Substitutions in a minibinder against a DUF3800 protein

The target is a DUF3800 domain-containing protein from Mycoplasmatota, and the sequence used here may be just one domain of it. The binding site combines a helix bearing exposed hydrophobic side chains with neighbouring loops that offer acidic, polar and aromatic groups.

Target sequence: MKNIDKKDKEQVIRFYFDDAGVFNKNSNDNVFVYAGFYFLDDSDLLKTHNKFLYMENKLRKSFYIYKNLKELKASKIKFEHKEKIFNIVDSSSVILVATFIKDINTQILEEKSSIGRFKDFMIKRLIRTTLEKLVIENKLDINKKLNIRLNLDQQTTKSNGYYSLEKLIAEDLKGTSNPEYNDTLFFDVDINLKYWNSAFKPIIRASDLIANLSYNYLNYLQKTKINNILNQTYNLIFVPQNQIKKIKNITHY

The binder is a 67-residue miniprotein that faces this site with a helix and three strands.

Starting sequence: MTKEELEKEIRRKARRRLRRLGVNPKKFRFKIELKGENEKYAVYHAHVFLEDGDEYKFLFRIRKKKR

Modelled complex:
């Protein structure tokens, strides 16, 4: 007879992210993106995982250029094939944050440590705004402990060693890091960050694909495609210019 | 805190957030919903309605004790 644990009513949310673009004011890159998924339910995670694997296998069987690649990185997949995969993946859990390089203070772009802090800020803001939306929609309860499982590509984001990303996010959500701007969202938060080799993690490869596709739409200002992303993502934000207007009319020139 | 004090504080916070978003309405209405609380604070969802039909949803922390 199993004992019932009376304290196991904890909430778990899983985040998966990868990035696209580079922070370089002198390149063709106009934008930098983090994109990926949130999951409240492991069955939704498994469903997305299986859909992505199915599409990868279909591409390998259908096209010789993909057959023997060790890993189908988004940069090696033809644009129309990336779009097919994105249309199959359940968009109800897709989230993304973007920055336009011209909107970033140029002093930030001069040092790797400042770039690293800005990248961490992008992840923090995406997580916070996603959690806010979930709380408003009654999908998360702020009276209960929240366990956050954050998953990143091992080659995409690294802490610069002076301040852990986990601590930055936890302090933001508890309202202790900047009380003037960041009200408490959760009273009890635990967060765990893991880095993954994307070769062994299909959801990280799916995040890579979404980031790459979103980067292309935004970087080349493809308005029809940008509207499709806006309609197919659960949460899409822009930083540092946090001017929340009706999202459907966002145009950047 | 009284209901009137709560609504005044929510209106002040909402106006500040809207101004940071580049929106400065003379009038707006809102509905509030308690989302959670502890001994010191309560967190409210404020659903804001502007006269032009735009809507905003904010979460605000409100300190429970007076002054």
């Amino acid at each position: 007879m199993k004992n019932i644990d009376k304290k196991d009513k904890e909430q778990v949310i899983r985040f998966y992210f990868d990035d696209a673009g580079v922070f370089n004011k002198n390149s063709n890159d106009n934008v930098f993106v983090y994109a990926g998924f949130y999951f409240l339910d492991d069955s939704d995670l498994l469903k997305t995982h299986n859909k992505f694997l199915y599409m990868e296998n279909k591409l390998r069987k259908s096209f010789y250029i993909y057959k023997n690649l060790k890993e189908l990185k988004a940069s090696k997949i033809k644009f129309e094939h990336k779009e097919k995969i994105f249309n199959i993946v359940d968009s109800s859990s897709v989230i993304l944050v973007a920055t336009f390089i011209k909107d970033i203070n140029t002093q930030i772009l001069e040092e790797k440590s400042s770039i690293g802090r800005f990248k961490d800020f992008m992840i923090k803001r995406l997580i916070r705004t996603t959690l806010e939306k979930l709380v408003i929609e009654n999908k998360l309860d702020i009276n209960k402990k929240l366990n956050i499982r954050l998953n990143l590509d091992q080659q995409t984001t690294k802490s610069n060693g002076y301040y852990s990303l986990e601590k930055l996010i936890a302090e933001d959500l508890k309202g202790t890091s900047n009380p003037e701007y960041n009200d408490t969202l959760f009273f009890d938060v635990d967060i765990n960050l893991k880095y993954w080799n994307s070769a062994f993690k299909p959801i990280i490869r799916a995040s890579d694909l979404i980031a790459n596709l979103s980067y292309n739409y935004l970087n080349y200002l493809q308005k029809t495609k940008i509207n499709n992303i806006l309609n197919q993502t659960y949460n899409l934000i822009f930083v540092p210019q946090n001017q929340i207007k009706k999202i459907k009319n966002i145009t950047h020139y | 805190m009284t209901k009137e004090e709560l609504e005044k504080e929510i209106r002040r916070k909402a106006r500040r957030r809207l101004r940071r978003l580049g929106v400065n309405p003379k009038k707006f209405r809102f509905k509030i919903e308690l989302k959670g609380e502890n001994e010191k604070y309560a967190v409210y969802h404020a659903h804001v309605f502007l006269e032009d039909g735009d809507e905003y949803k904010f979460l605000f922390r409100i300190r429970k004790k007076k002054r």

At the outset, the binder's strands lie against target residues Val135, Ile136, Ile142 and Phe187, while arginines on its helix reach the target's Glu180, Tyr181 and Asp183. However believable they seem, all structures and binding effects here are computed, not measured. Each candidate is made from the best design so far, the incumbent, and compared with it.

1. Q: Binder Arg16, on the helix, forms a salt bridge with target Glu180. Further along, Leu21 grazes target Asn242 and Lys245, while Lys57 on the third strand rests on target Ile136. What do R16K, L21W and K57W do together? A: The candidate ranks lower, and its position on the target is uncertain. Two bulky tryptophans may be hard to accommodate, or the shorter lysine may pair less well with Glu180, but these effects cannot be separated. The starting design remains the incumbent.

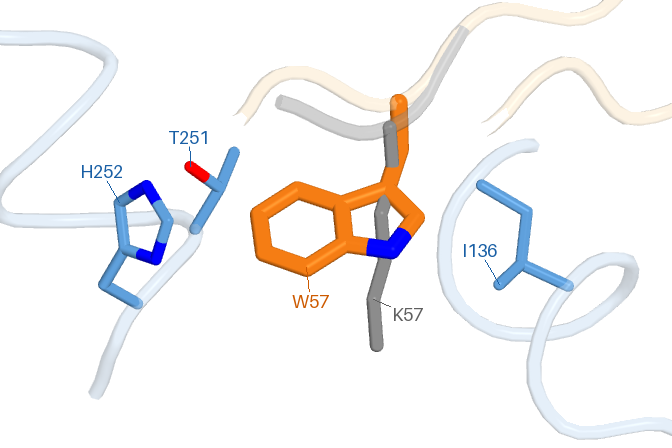
K57W is shown with target Ile136, Thr251 and His252, with the old side chain in gray, the new one in orange and target residues in blue. Throughout, dashed lines are the polar contacts of just the one model drawn; a bond that most other predictions lack is treated as absent in the text.

2. Q: Binder Lys27 sits in a loop and makes no lasting contact with the target. Does K27N, which trades its charge for a short amide, matter? A: Predicted affinity decreases, and the substitution is dropped. No reliable bound arrangement emerges, and the contacts offer no explanation.

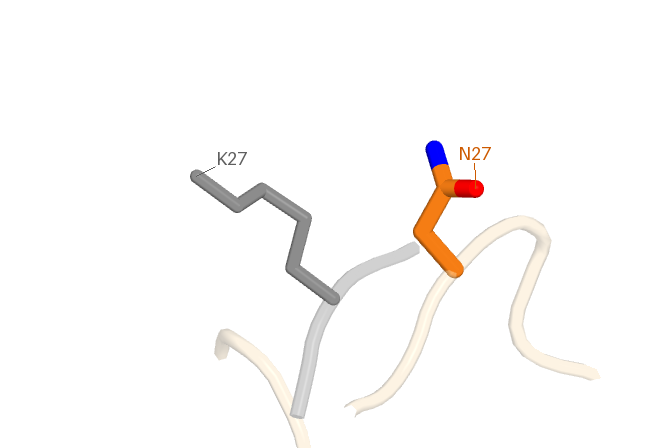
K27N is shown with no target residue near enough to draw.

3. Q: The binder's helical Arg16 and Arg17 form salt bridges with target Glu180 and Asp183, respectively. What happens when R16H and R17F put rings in their place? A: The pair is predicted to destabilize the complex and is not kept. The new contacts are uncertain, but removing two positive charges plausibly makes the helix a poorer partner for this acidic loop.

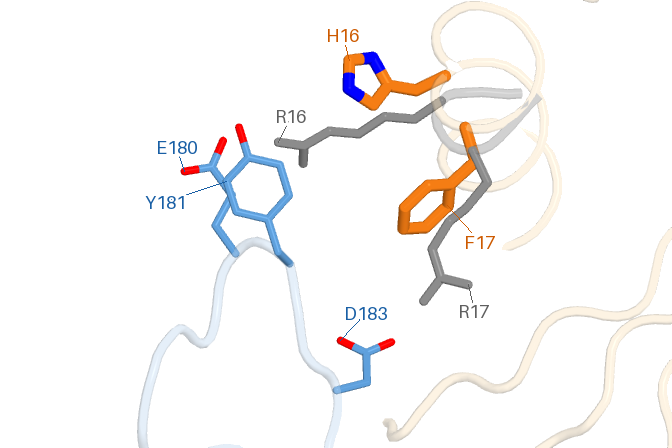
R16H and R17F are overlaid on the incumbent's pose beside target Glu180, Tyr181 and Asp183.

4. Q: Gly36, on the binder's first strand, lightly brushes target Ile142, Asn143 and Phe187, and Asn38 in the following loop leans on that same phenylalanine. How do the hydrophobic substitutions G36M and N38I fare? A: The predicted effect is strongly negative, so the incumbent stays. The binder can no longer be placed with confidence. Methionine may need room that glycine does not, or the branched isoleucine may suit the loop's backbone less well than asparagine.

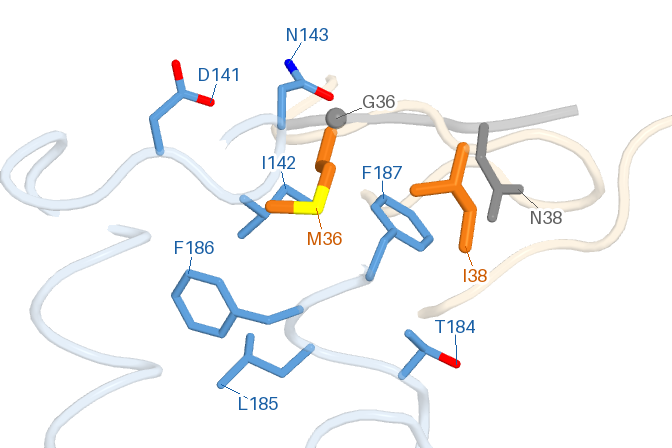
G36M and N38I are overlaid on the incumbent's pose near target residues including Ile142, Asn143 and Phe187.

5. Q: Binder Glu37, on the first strand, hydrogen-bonds through its backbone to target Asn143. What follows from changing its side chain with E37L? A: This candidate ranks lower and is set aside, with no dependable model of its interface. Leucine has the same backbone groups, so that bond alone does not explain the result. A polar side chain may simply suit this spot better.

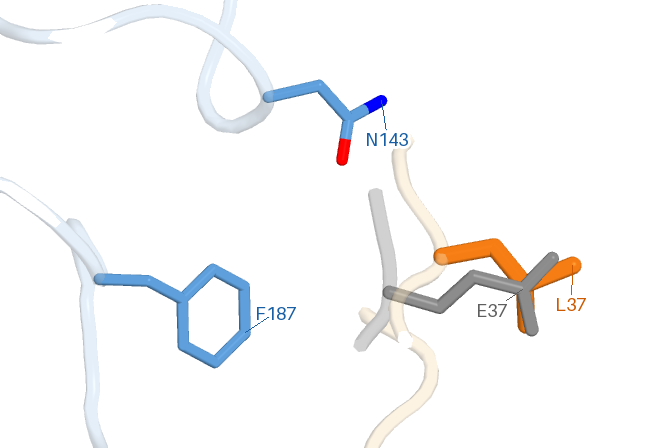
E37L is shown with target Asn143 and Phe187.

6. Q: Binder Arg17 pairs its charge with target Asp183. What does R17H do by itself? A: Predicted affinity decreases, and arginine stays. The bound geometry is unresolved, but histidine is shorter and mostly neutral, so it probably offers less attraction to the acidic loop.

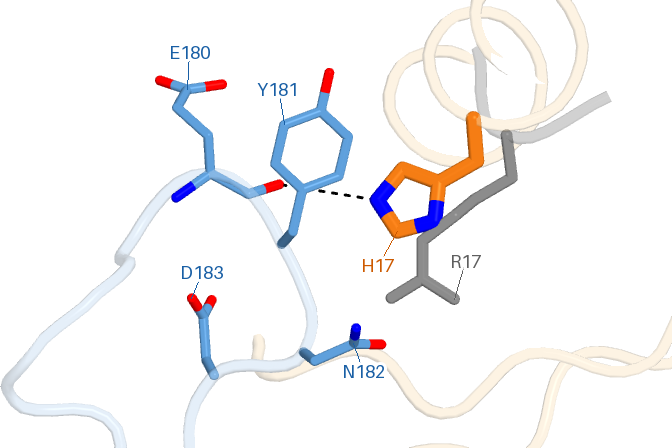
R17H is shown with target Glu180, Tyr181, Asn182 and Asp183.

7. Q: On the binder's third strand, Leu59 nestles against target Glu132, Val135 and Ile136, and Phe60 just reaches target Asp183. Tyr41, on the second strand, skims target Phe187. What comes of Y41Q, L59I and F60H? A: They are predicted to destabilize the complex greatly, and none is kept. No trustworthy placement is found. Isoleucine branches closer to the backbone and may fit the target helix poorly, while replacing tyrosine and phenylalanine with more polar residues could weaken the binder's own fold.

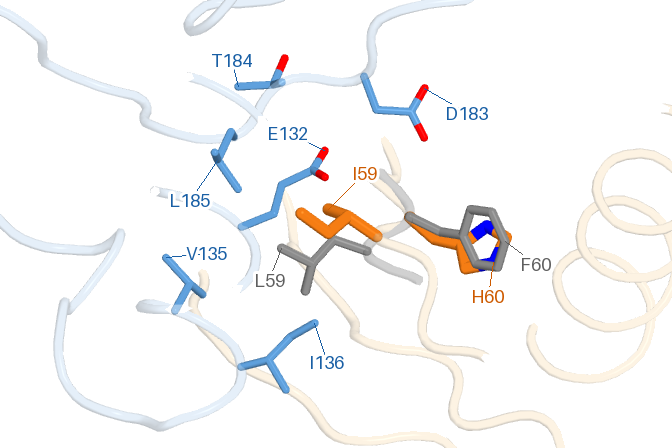
L59I and F60H are overlaid on the incumbent's pose near target residues including Glu132, Val135, Ile136 and Asp183.

8. Q: Binder Gly36 has only glancing contact with target Ile142, Asn143 and Phe187. What if G36R is the sole substitution? A: The candidate ranks far lower and is discarded, with its binding geometry unclear. This time the cost belongs to position 36. Together with the methionine candidate, it suggests a need for glycine's small size or backbone freedom.

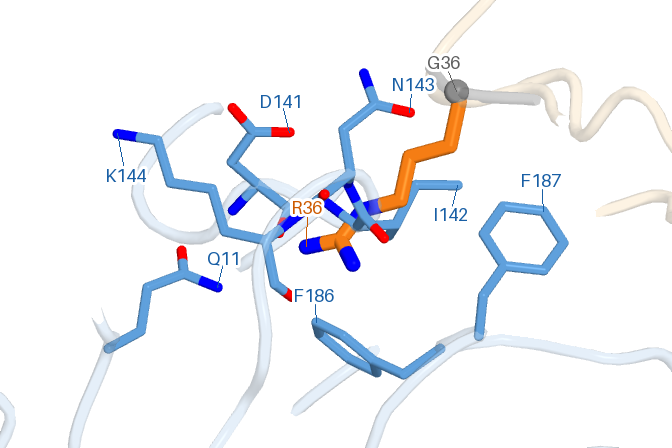
G36R is overlaid on the incumbent's pose among target residues including Asp141, Ile142, Asn143 and Phe187.

9. Q: Binder Lys57 lies against target Ile136. How does reversing its charge with K57D turn out? A: Predicted affinity increases, and this candidate becomes the incumbent. Asp57 still touches Ile136, while binder Val43 loses its contact with target Phe187, so the contacts do not account for the gain. One possibility is that an acidic residue eases repulsion within a binder rich in lysine and arginine.

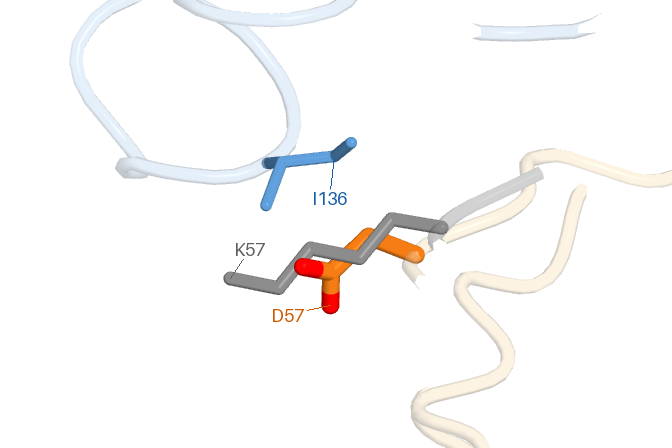
K57D is shown with target Ile136.

10. Q: In this incumbent, helical Arg20 only grazes target Tyr181, His45 on the second strand rests on target Ile136, and Leu59 covers target Glu132, Val135 and Ile136. What is the effect of R20N, H45M and L59R? A: The predicted effect is strongly negative, and the incumbent holds. The new interface cannot be modelled reliably. Pushing a charged arginine against valine and isoleucine is a likely cost, even with a glutamate nearby, though the other substitutions may contribute.

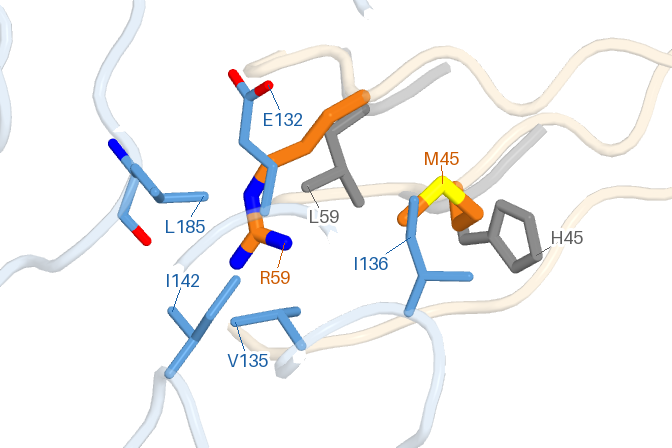
L59R and H45M are overlaid on the incumbent's pose with target Glu132, Val135, Ile136, Ile142 and Leu185.

11. Q: Binder Phe30, on the first strand, has no regular target partner, whereas the backbone of Glu37 bonds to target Asn143 and His45 meets target Ile136. Where do F30L, E37S and H45N leave the design? A: It ranks lower, and the substitutions are dropped. Ser37 keeps the backbone bond, Asn45 still meets Ile136, and Leu30 stays out of the interface. The same partners remain, so the cause may lie in the snugness of the fit or in the binder's internal packing.

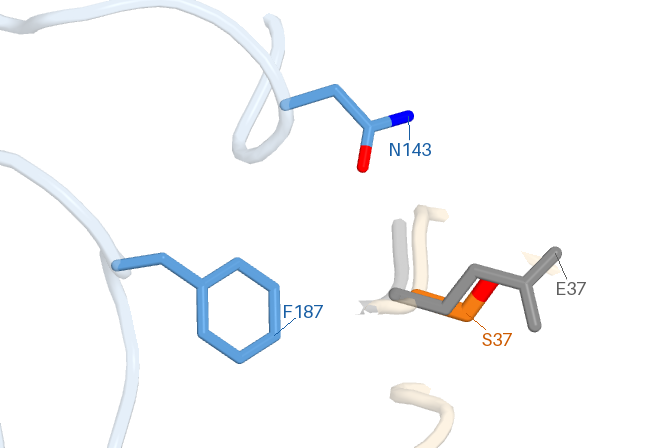
E37S is shown with target Asn143 and Phe187.

12. Q: The binder's loop residue Lys27 still has no persistent target contact. What does K27N do now that Asp57 is present? A: Predicted affinity is essentially unchanged, and the incumbent is retained. Asn27 also finds no partner. Elsewhere, binder Val43 regains target Phe187 while binder Asp57 loses target Ile136. Since this substitution ranks lower in the starting design, its effect appears to depend on the surrounding sequence.

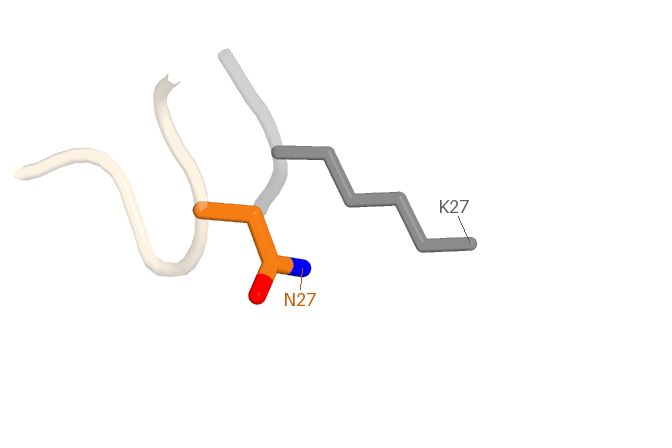
K27N is shown on its own, as no target residue lies close by.

13. Q: Binder Arg17 forms its salt bridge with target Asp183, and binder Asp57 sits on target Ile136. What happens when R17K and D57K make both lysine? A: The predicted effect is about neutral, so neither is adopted. Lys17 makes no steady contact, while Lys57 touches target Ile136 and Tyr253. The two changes may offset each other, or positive charge at position 17 may matter more than the particular salt bridge.

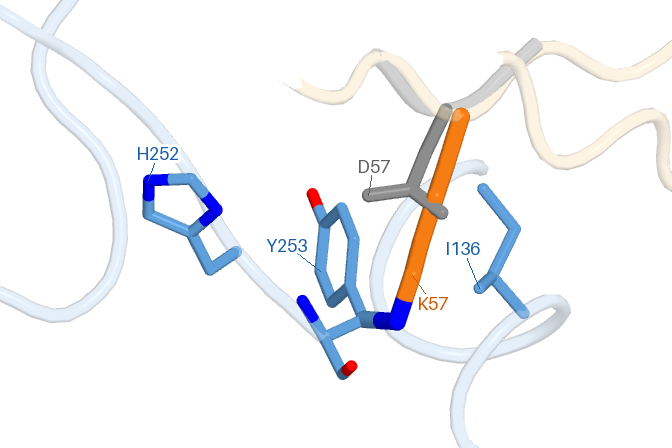
D57K is shown with target Ile136, His252 and Tyr253.

14. Q: Glu7, on the binder's helix, has no stable contact with the target, and Leu59 lies across target Glu132, Val135 and Ile136. How do E7L and L59F perform? A: They are predicted to stabilize the complex greatly, and both enter the new incumbent. Phe59 keeps leucine's partners and adds target Leu185, while Leu7 remains outside the interface. Binder Arg17 also gains contact with target Tyr181, and binder Val43 with target Thr184 and Phe187. The larger ring probably fills the hydrophobic space between the target's helix and loop more fully, although this candidate cannot exclude a role for Leu7.

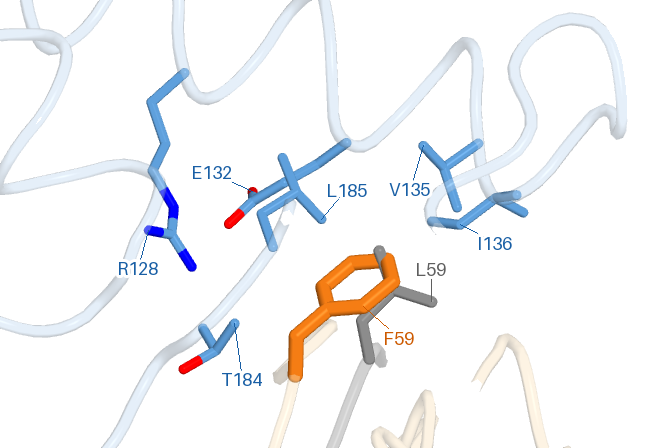
L59F is shown with target Arg128, Glu132, Val135, Ile136, Thr184 and Leu185.

15. Q: Neither Lys8 on the binder's helix nor Asp52 in one of its loops engages the target steadily, whereas Phe59 contacts target Glu132, Val135, Ile136 and Leu185. What results from K8R, D52N and F59L? A: Predicted affinity decreases sharply, and the incumbent stands. Leu59 falls short of Leu185, and the contacts just gained by binder Arg17 and Val43 disappear. Arg8 and Asn52 find no target partners, which makes loss of the ring the likeliest cause, though it is not isolated.

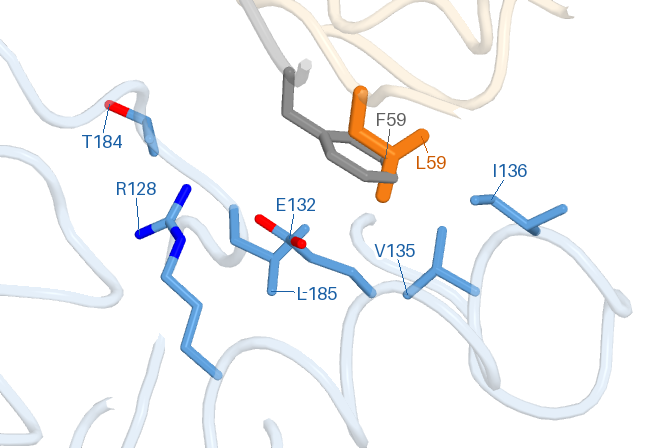
F59L is shown with target Arg128, Glu132, Val135, Ile136, Thr184 and Leu185.

16. Q: The binder's Asn24 in a loop, Glu33 on the first strand and Glu55 on the third all lack lasting target contacts. What do N24Y, E33R and E55Q bring? A: The predicted effect is positive, and all three pass into the incumbent. Gln55 merely brushes target Ile244, and Tyr24 and Arg33 make no steady contact. Nearby, however, the backbones of binder Leu21 and Gly22 gain hydrogen bonds to target Asn242 and Lys245, respectively, and binder Tyr56 settles onto Ile244. The substitutions may act indirectly by seating this edge of the binder more closely, but no single one can take the credit.

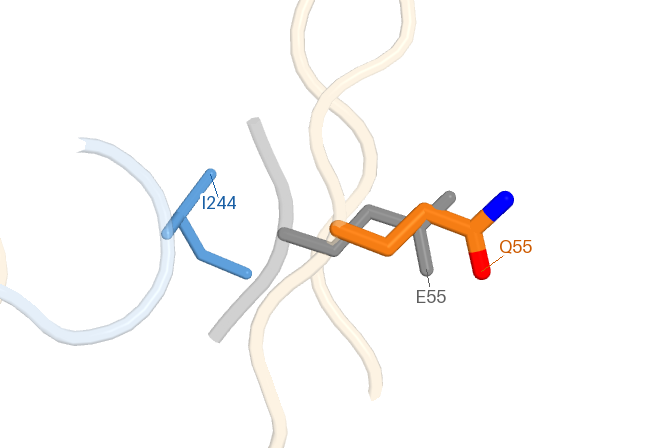
E55Q is shown with target Ile244.

17. Q: Binder Glu37 holds its backbone bond to target Asn143, and Phe59 spans target Glu132, Val135, Ile136 and Leu185. How does a candidate with E37S and F59L compare? A: It ranks far lower and is not adopted. Ser37 preserves the bond, but Leu59 again misses Leu185. The backbone bonds from binder Leu21 and Gly22 vanish, as does the contact of binder Tyr41 with target Phe187. Serine may share the blame, yet both returns to leucine accompany large predicted losses, which points to the phenylalanine.

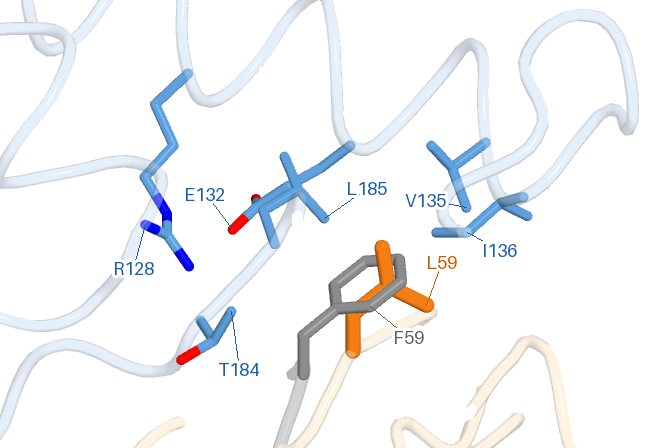
F59L is shown among target Arg128, Glu132, Val135, Ile136, Thr184 and Leu185.

The best design overall is candidate 16, which carries E7L, N24Y, E33R, E55Q, K57D and L59F. It ranks far higher than the starting design, and its interface is predicted with confidence.

Final sequence: MTKEELLKEIRRKARRRLRRLGVYPKKFRFKIRLKGENEKYAVYHAHVFLEDGDQYDFFFRIRKKKR

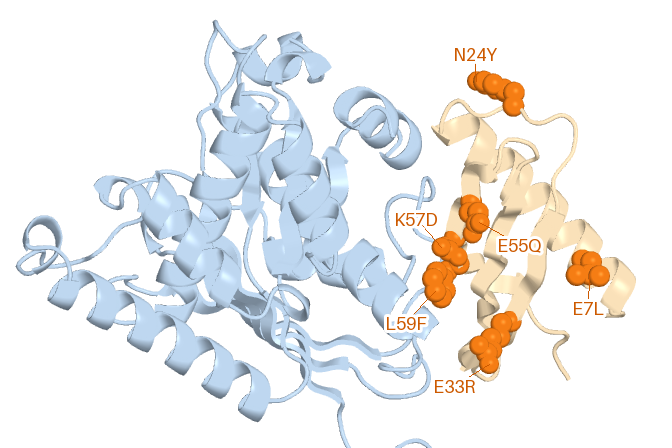
The final complex is shown with the target in pale blue, the binder in pale orange and the side chains that differ from the start as orange spheres.

So what does this target want from a binder? Above all, the predictions favor phenylalanine at binder position 59, lying on target Glu132, Val135 and Ile136 and reaching Leu185. Beside it, binder His45 and Asp57 flank target Ile136, with aspartate preferred to lysine in the one direct comparison. Binder Asn38, Tyr41 and the compact, hydrophobic Val43 gather around target Phe187, and glycine is favored at nearby position 36.

Around this centre, the favored design makes polar contacts. Binder Arg17 supplies positive charge to target Asp183, binder Arg61 hydrogen-bonds to target Asp183 and Thr184, and binder Lys35 and the Glu37 backbone bond to target Asn138 and Asn143, respectively. At another edge, binder Tyr56 and the backbones of Leu21 and Gly22 engage the target stretch from Asn242 to Lys245, while binder Asp54 pairs with target Lys248.

The predictions argue against a long side chain at binder position 36, leucine at 37 and histidine at 17. They also disfavor leucine, isoleucine or arginine at 59, although that evidence comes entirely from candidates with several substitutions.